# Side-chain swaps in a nanobody designed against NADPH-dependent 7-cyano-7-deazaguanine reductase

The target is NADPH-dependent 7-cyano-7-deazaguanine reductase from *Sulfurovum* sp.

Target sequence: MKYGEKEIQEFDINAEENFWPNEHEKNYTINIELPEFMCLCPRSGYPDFAIMKLSYVPDKKVIELKALKLYINSFMYRHISHENSANEIFDALYSQLEPKSMKLIADFNPRGNVHTVIEIDSETF

Starting nanobody, numbered sequentially along the chain: QVQLQESGGGLVQPGGSLRLSCAASGFTSNILLMYWVRQAPEKGLEWVSTIGVDSGITYYKDSVKGRFTVSRDNAKNTLYLQMNSLKPEDAAQYYCAAARREGRGLSEYRGQGTQVTVSS

Predicted starting complex, target first:
Amino acid sequence: MKYGEKEIQEFDINAEENFWPNEHEKNYTINIELPEFMCLCPRSGYPDFAIMKLSYVPDKKVIELKALKLYINSFMYRHISHENSANEIFDALYSQLEPKSMKLIADFNPRGNVHTVIEIDSETF
Amino acid sequence: QVQLQESGGGLVQPGGSLRLSCAASGFTSNILLMYWVRQAPEKGLEWVSTIGVDSGITYYKDSVKGRFTVSRDNAKNTLYLQMNSLKPEDAAQYYCAAARREGRGLSEYRGQGTQVTVSS
């Protein structure tokens, strides 16, 4: 196992060092793009890839960017559907960040003539 | 348009080594990921290894860890797969693939493949 792979495979999103206190009372939006998302098709094991776009209005916490990258990259070894990966990522981040609002867009590569874009928005719950 | 051309396949005995190459040409800017997939006769495509183009982080299917090494020469836009300690189950057509950002969307490009045969 190469260095880096171990960090990804053993990553715990819930670890305290993954977050910083938000020092600001005003509402502001953090927009993050993670262009190197890949996971594996649960039926075939073939790679699926996406650009992940995360937007959130922090309350008390902001996520550390290295931690976010490691978490997102942890899906590289995961056999998981488009819908399940996007929902799992959203739920994990939402529960840990406890933001005022959050939106995740997972824009997957097309397969055949089907293009899946998954949008999860806490403001539509 | 991105074109991918694999080379370096051949016949080896079990325990042997091969180095596959994949030259990328055309509009190679905005390639995000490059990866190797393989297909054995009468089987589906199987993921082997990935490299993040910007990050340089490498990923391997469990069955090839420690035996295969993926790398990329950015100056030549060439992806490599060094395959050591080859086993009969590694015999397959090996394809190079790239995920490229095109405007707001993503496209996958895949070469025509190179054959790896492992036989005693």

All structures and outcomes below are computational predictions, with the effect of each swap inferred from a modelled interface rather than measured.

## Design 1: Leu33Phe + Asp54Ser

The Leu33Phe + Asp54Ser variant looks, in prediction, like a slightly better binder than the starting nanobody. In CDR1, Leu33 rests against target Glu36 and Met38, and the larger phenylalanine also reaches Phe37 and Phe49. In CDR2, Ser54 keeps the backbone hydrogen bond to target Glu36 while removing a negative charge beside that acid. Fuller packing and reduced repulsion could each contribute, and both swaps are carried forward.

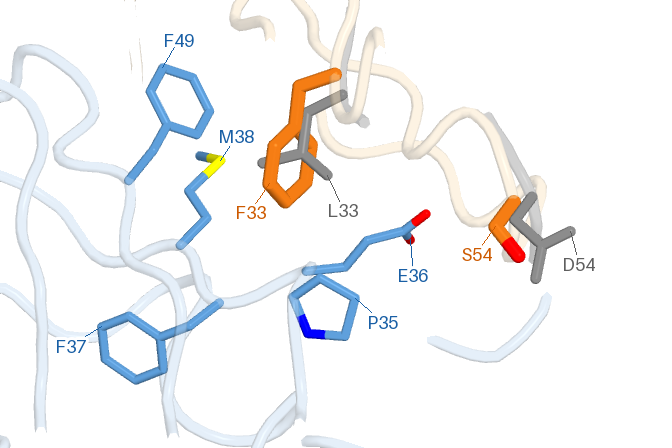
Leu33Phe + Asp54Ser, with old side chains in gray, new ones in orange, and target Glu36, Phe37, Met38 and Phe49 in blue. The close-ups each come from a single predicted structure, whose polar contacts are dashed; the text counts only contacts that most of the models share.

## Design 2: Ser54Asp + Ala99Val + Gly105His

The computed verdict on Ser54Asp + Ala99Val + Gly105His is essentially unchanged binding. Asp54 again places a like charge near target Glu36 and loses its backbone hydrogen bond there. In CDR3, Val99 meets target Phe49 as alanine does, and His105 only grazes target Ile51. Design 1 remains the best design so far.

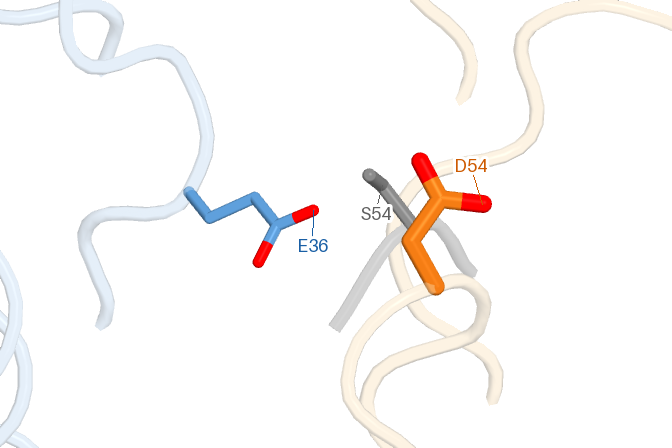
Ser54Asp beside target Glu36.

## Design 3: Thr50Phe + Ser54Tyr + Tyr59Glu

Thr50Phe + Ser54Tyr + Tyr59Glu is flagged for a large predicted loss of affinity. Before these CDR2 swaps, Thr50 touches target Met38, Ser54 bonds to target Glu36, and Tyr59 lies against target Met38 and Met76. The variant cannot be placed reliably on the target, so its contacts are unknown. Crowding by the new rings, or a charge against the methionines, might be responsible.

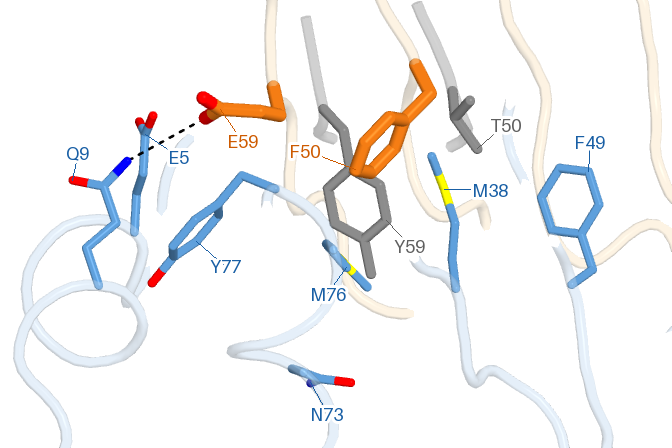
Tyr59Glu + Thr50Phe, with target Met38, Asn73, Met76 and Tyr77.

## Design 4: Gly52His + Tyr59Arg + Glu108Gln

Gly52His + Tyr59Arg + Glu108Gln is classified as strongly affinity-reducing in the prediction. Where Gly52 of CDR2 scarcely reaches target Glu36, histidine hydrogen-bonds to it and touches Met76. Arg59 keeps target Met76 but exchanges Met38 for Glu5, Ile8 and Tyr77. In CDR3, neutral Gln108 loses the salt bridge to target Arg111 and the hydrogen bond to Asn109. These losses may outweigh the gains, although no swap is isolated.

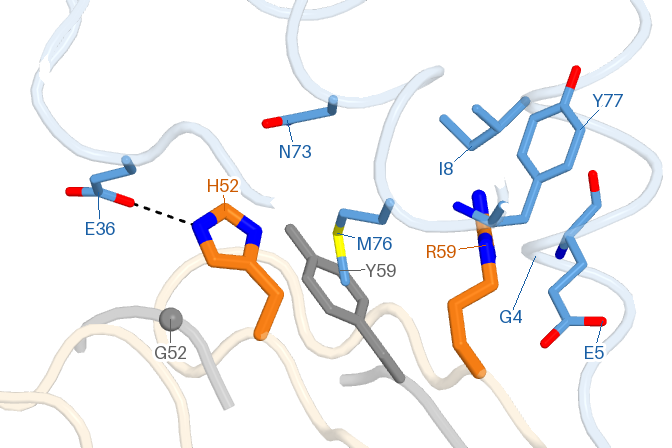
Tyr59Arg + Gly52His, with target Glu5, Ile8, Glu36, Met76 and Tyr77.

## Design 5: Phe33Tyr + Arg104Tyr

The Phe33Tyr + Arg104Tyr variant is predicted to bind far worse than the best design so far. Tyr33 hydrogen-bonds to the backbone of target Glu36 and reaches Met76, but leaves Phe37 and Met38. Binder Ser54 and Ser55 also lose hydrogen bonds to that glutamate. Position 104 in CDR3 stays marginal to the interface, so the hydroxyl at 33, in largely nonpolar surroundings, is the likelier but unproven cause.

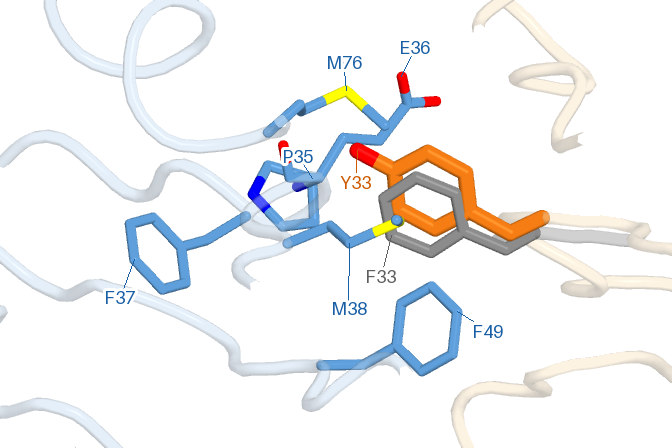
Phe33Tyr among target Glu36, Phe37, Met38, Phe49 and Met76.

## Design 6: Arg104Ser + Gly105His

For Arg104Ser + Gly105His, the verdict is little change in predicted binding. The original CDR3 residues only skim target Ile51 and Asp107. Their replacements are similarly peripheral, both brushing target Asp107 and the histidine also approaching His115. Binder Glu108 loses its salt bridge to target Arg111 without evident cost. Neither swap is kept.

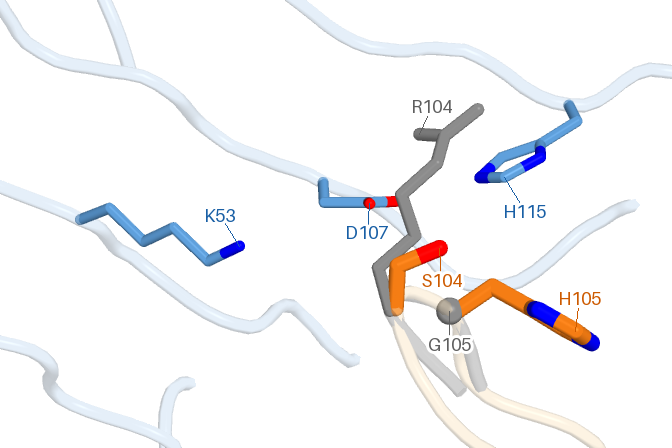
Arg104Ser + Gly105His near target Lys53, Asp107 and His115.

## Design 7: Arg104Ser

Arg104Ser alone is flagged as probably neutral for predicted affinity. Arginine makes only glancing contact with target Ile51 and Asp107, and serine does much the same while also nearing Lys53. The long, charged side chain appears to contribute little, and Design 1 stays in place.

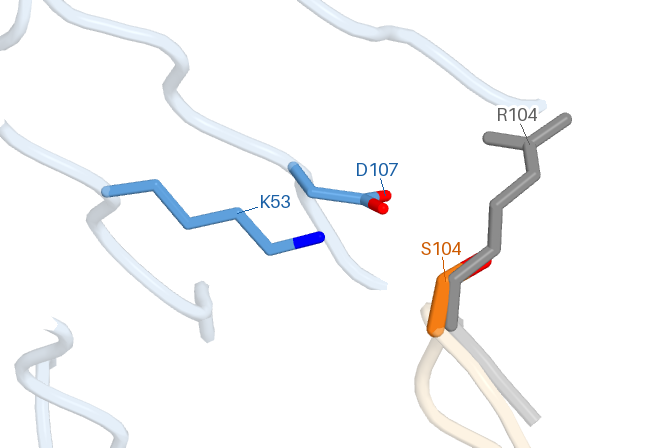
Arg104Ser near target Lys53 and Asp107.

## Design 8: Phe33Val + Thr58His + Arg104His

The prediction classes Phe33Val + Thr58His + Arg104His as slightly affinity-reducing. The smaller Val33 retains target Glu36 and Phe49 but no longer reaches Phe37 or Met38. In CDR2, Thr58 hardly meets the target, whereas histidine lies against its Lys2 and Tyr3 and bonds to the Tyr3 backbone. His104 remains peripheral. The new contacts at 58 may partly offset the thinner packing at 33.

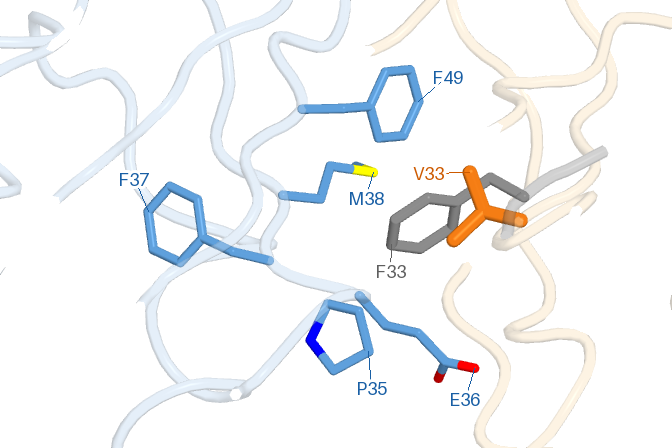
Phe33Val with target Glu36, Phe37, Met38 and Phe49.

## Design 9: Tyr35Ile + Tyr59Asn + Glu108Tyr

As modelled, Tyr35Ile + Tyr59Asn + Glu108Tyr looks like a worse binder than the best design so far. Ile35 in CDR1 keeps target Phe49 but loses Pro47. Asn59 gives up target Met38, while touching Tyr77 and bonding to the Met76 backbone. Tyr108 trades contacts with target Phe49, Asn109 and Arg111 for a hydrogen bond to Tyr46. The new polar bonds seem a poor exchange for aromatic packing and a charge pair.

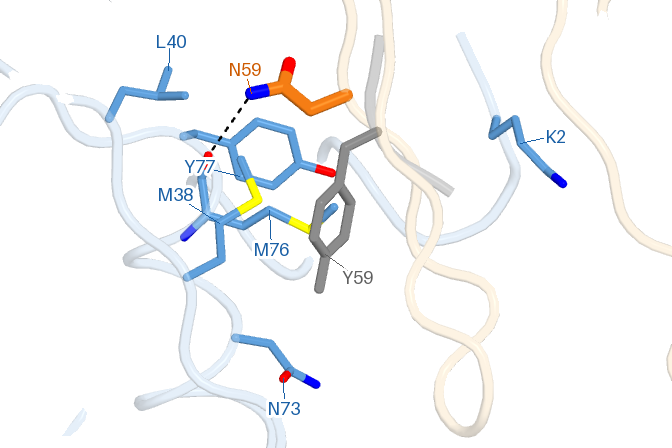
Tyr59Asn with target Met38, Asn73, Met76 and Tyr77.

## Design 10: Ser54Asp

The verdict on Ser54Asp alone is reduced predicted binding. Aspartate preserves the backbone hydrogen bond to target Glu36 and even gains a salt bridge to Lys69, but its carboxylate sits close to that of Glu36. Repulsion is a plausible cause. The penalty may depend on context, since the same swap shows no net cost alongside the others in Design 2.

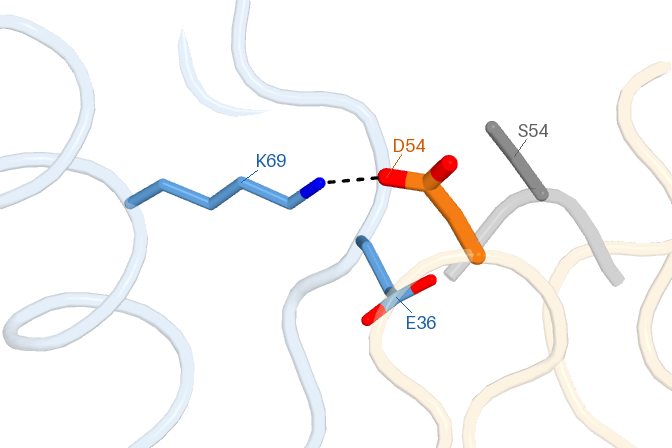
Ser54Asp with target Glu36 and Lys69.

## Design 11: Phe33Trp

Phe33Trp is flagged for a predicted loss of affinity. Tryptophan touches the same target residues as phenylalanine, namely Glu36, Phe37, Met38 and Phe49. However, binder Ser54 and Ser55 lose hydrogen bonds to target Glu36, which suggests that the larger ring disturbs the neighbouring loop without finding new partners. Phe33 is retained.

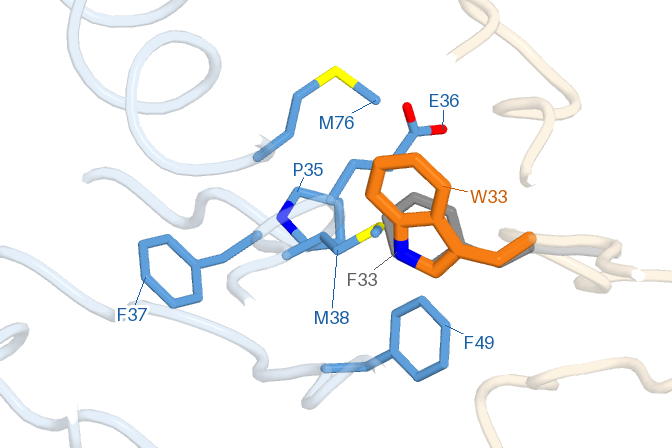
Phe33Trp among target Glu36, Phe37, Met38 and Phe49.

## Design 12: Gly52Arg

Gly52Arg is classified as strongly affinity-enhancing in the prediction. Glycine, having no side chain, makes almost no contact with target Glu36. Arginine lies along that residue, forms a salt bridge with it, and hydrogen-bonds both to its backbone and to target Asn73. Binder Ser55 loses a hydrogen bond to the glutamate, while Ser54 switches from a backbone bond to a side-chain one.

The gain belongs to this single swap, probably because a long, positive side chain both spans the gap and complements the acid. This becomes the best design so far, carrying Phe33, Arg52 and Ser54.

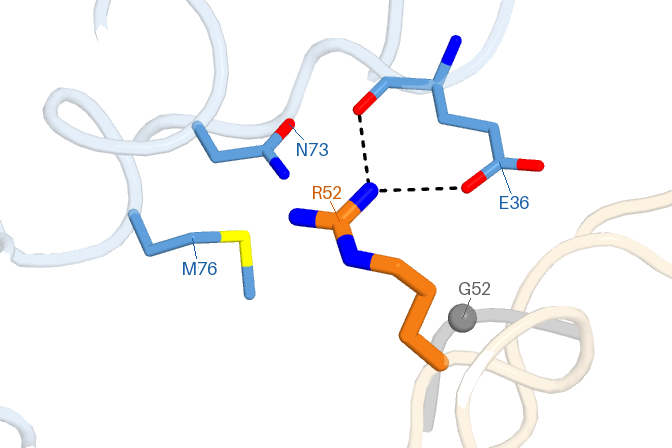
Gly52Arg with target Glu36, Asn73 and Met76.

## Design 13: Ala99Ile + Arg100Thr + Arg104Ser

The Ala99Ile + Arg100Thr + Arg104Ser variant is expected to bind neither better nor worse than the best design so far. Ile99 meets target Phe49 just as alanine does, position 100 has no consistent partner before or after, and position 104 stays at the fringe. Extra bulk at 99 appears to add little, and none of these CDR3 swaps is kept.

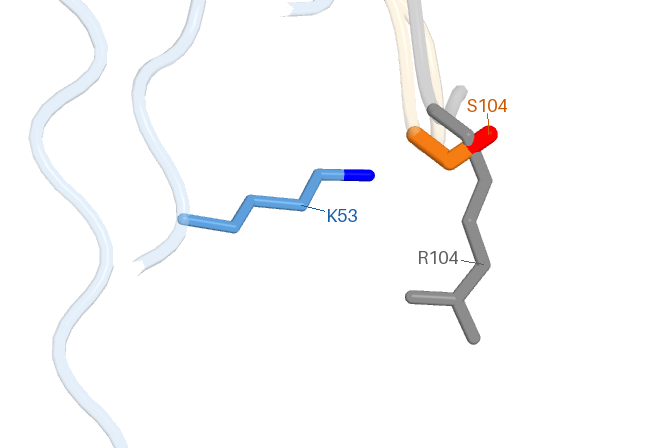
Arg104Ser near target Lys53.

## Design 14: Tyr35Leu + Thr50Trp

The computed verdict on Tyr35Leu + Thr50Trp is greatly reduced binding. Leu35 still touches target Pro47 and Phe49, and Trp50 adds target Met76 to Met38, so the local contacts do not explain the loss. Nearby, framework Trp47 shifts from target Met38 towards Gly45 and Tyr46, and framework Leu45 loses target Tyr46. Bulk at 50 may displace this face of the nanobody, as might also happen in Design 3.

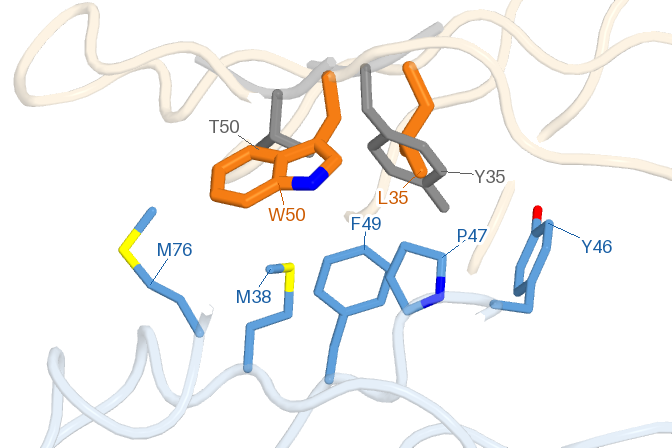
Tyr35Leu + Thr50Trp with target Met38, Tyr46, Pro47, Phe49 and Met76.

## Design 15: Arg104Ser

Arg104Ser, now in the presence of Arg52, is flagged as making little difference to predicted affinity. Either side chain merely brushes target Ile51, Lys53 and Asp107, as expected of a tolerant position at the edge of the interface. Design 12 remains the best design so far.

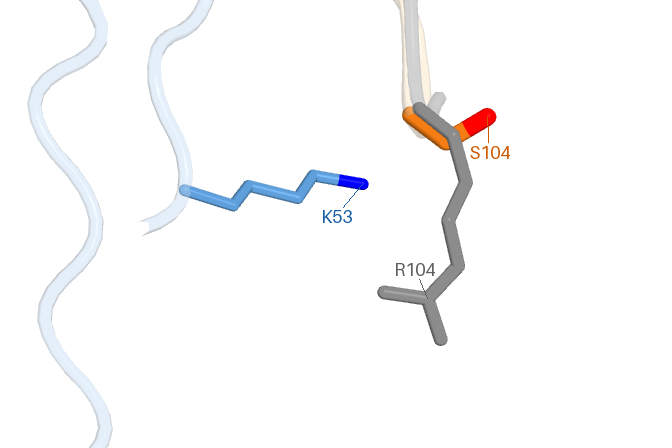
Arg104Ser beside target Lys53.

## Design 16: Phe33Tyr + Tyr59Val + Gly105Phe

The prediction places Phe33Tyr + Tyr59Val + Gly105Phe in the affinity-reducing class. Tyr33 again bonds to the backbone of target Glu36, this time losing Met76. Val59 keeps target Met76 and Tyr77 with a smaller side chain, and Phe105 gains target Pro110 and His115. Elsewhere, binder Trp47 loses target Met38 and Tyr77. Looser central packing may outweigh the gain at the edge, though the swaps cannot be separated.

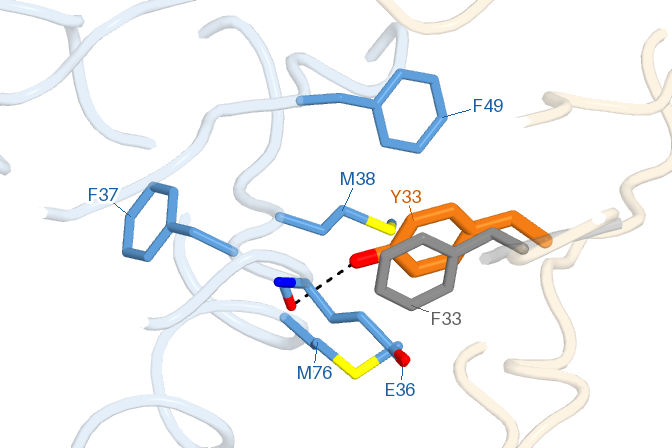
Phe33Tyr with target Glu36, Met38, Phe49 and Met76.

## Design 17: Arg104Ser + Gly105His

In prediction, Arg104Ser + Gly105His looks about as good a binder as the best design so far. Both positions move from glancing to definite contact: Ser104 hydrogen-bonds to target Asp107, and His105 rests on target Pro110 and His115. Binder Leu106, however, withdraws from target Ala50, Ile51 and Asn109. The loop seems to trade one foothold for another, and the pair is not adopted here.

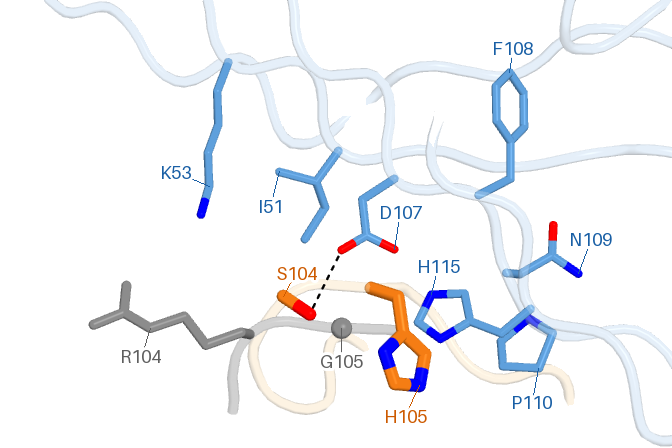
Gly105His + Arg104Ser with target Ile51, Asp107, Pro110 and His115.

## Design 18: Ile57Asp + Arg104Ser + Gly105His

The verdict on Ile57Asp + Arg104Ser + Gly105His is slightly improved predicted binding. CDR3 makes the same trade as in Design 17. In CDR2, Ile57 has no stable partner, whereas aspartate sits against target Gly4, in a helix. Comparison with Design 17 points to Asp57 as the source of the small gain, at least in this combination, although so modest a contact hardly explains it. All three swaps are carried forward.

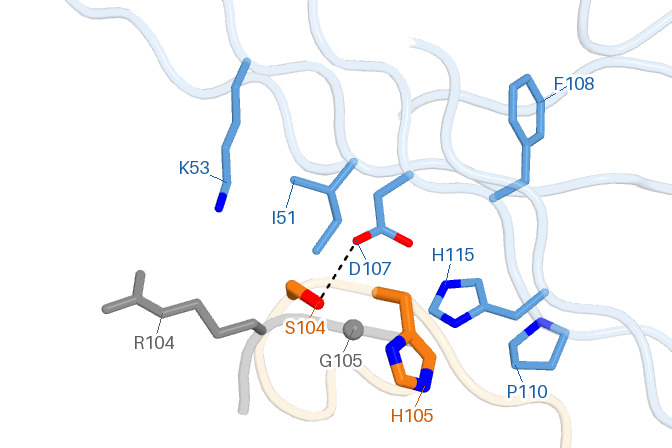
Gly105His + Arg104Ser with target Lys53, Asp107, Pro110 and His115.

## Design 19: Phe33Met + Arg52Lys

Phe33Met + Arg52Lys is flagged for a loss of predicted affinity. Met33 keeps target Glu36 and Met38 but gives up Phe37, Phe49 and Met76. Lys52 preserves the hydrogen bonds to target Asn73 and the Glu36 backbone, yet lacks the salt bridge despite its positive charge. Losing either the aromatic ring or the broad guanidinium group could account for the result, and neither swap is kept.

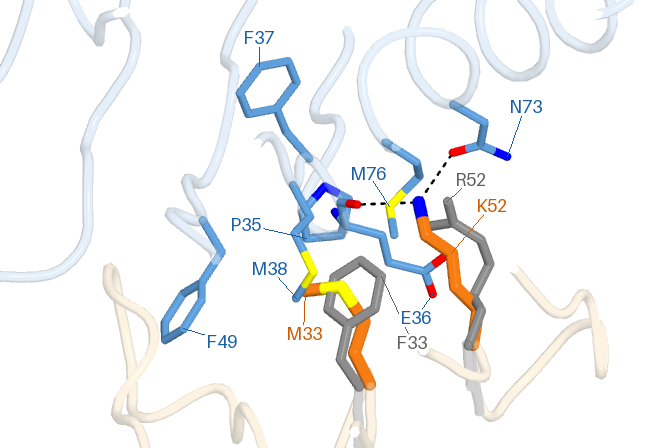
Phe33Met + Arg52Lys with target Glu36, Met38, Phe49, Asn73 and Met76.

## The final design and what the target wants

The best design overall is Design 18, which carries Leu33Phe + Gly52Arg + Asp54Ser + Ile57Asp + Arg104Ser + Gly105His. It is predicted to bind far better than the starting nanobody, and its interface is modelled with confidence.

Final sequence: QVQLQESGGGLVQPGGSLRLSCAASGFTSNILFMYWVRQAPEKGLEWVSTIRVSSGDTYYKDSVKGRFTVSRDNAKNTLYLQMNSLKPEDAAQYYCAAARREGSHLSEYRGQGTQVTVSS

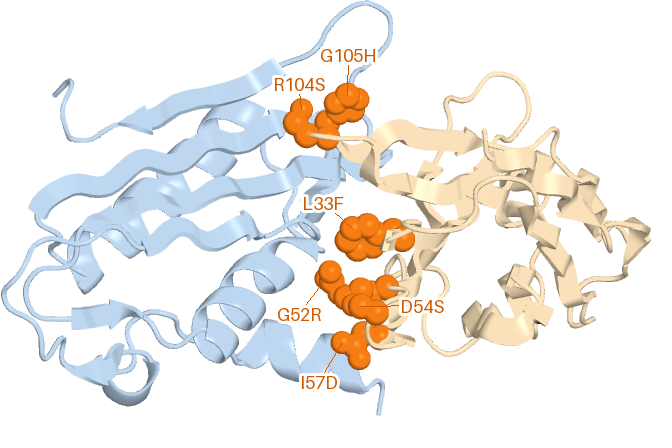
The final complex, with the target in pale blue, the binder in pale orange, and side chains that differ from the start as orange spheres.

The predictions favor, above all, a binder that complements target Glu36. Arginine at binder position 52 pairs with that acid and also reaches target Asn73, while a small, neutral serine suits position 54. At binder position 33 they favor phenylalanine, which spans target Phe37, Met38, Phe49 and Met76. Tryptophan there fares worse, as do the combinations containing tyrosine, valine or methionine.

Around this centre, the predictions favor keeping binder Tyr35 against target Pro47 and Phe49, the compact Thr50 against Met38, Tyr59 against Met76 and Tyr77, and the acidic Glu108 opposite Arg111. The evidence for these positions comes only from combined swaps. Binder Val37, Leu45 and Trp47 supply hydrophobic framework contacts, and binder Arg101 pairs with target Glu33, but none of these is varied. Binder positions 99, 100, 104 and 105 tolerate several swaps with little effect, and aspartate at 57 may help slightly.

The predictions argue against an acid at binder position 54, bulky rings at 50, and giving up the tyrosines at 35 and 59. They also suggest that a new contact is worth little when it displaces an established one.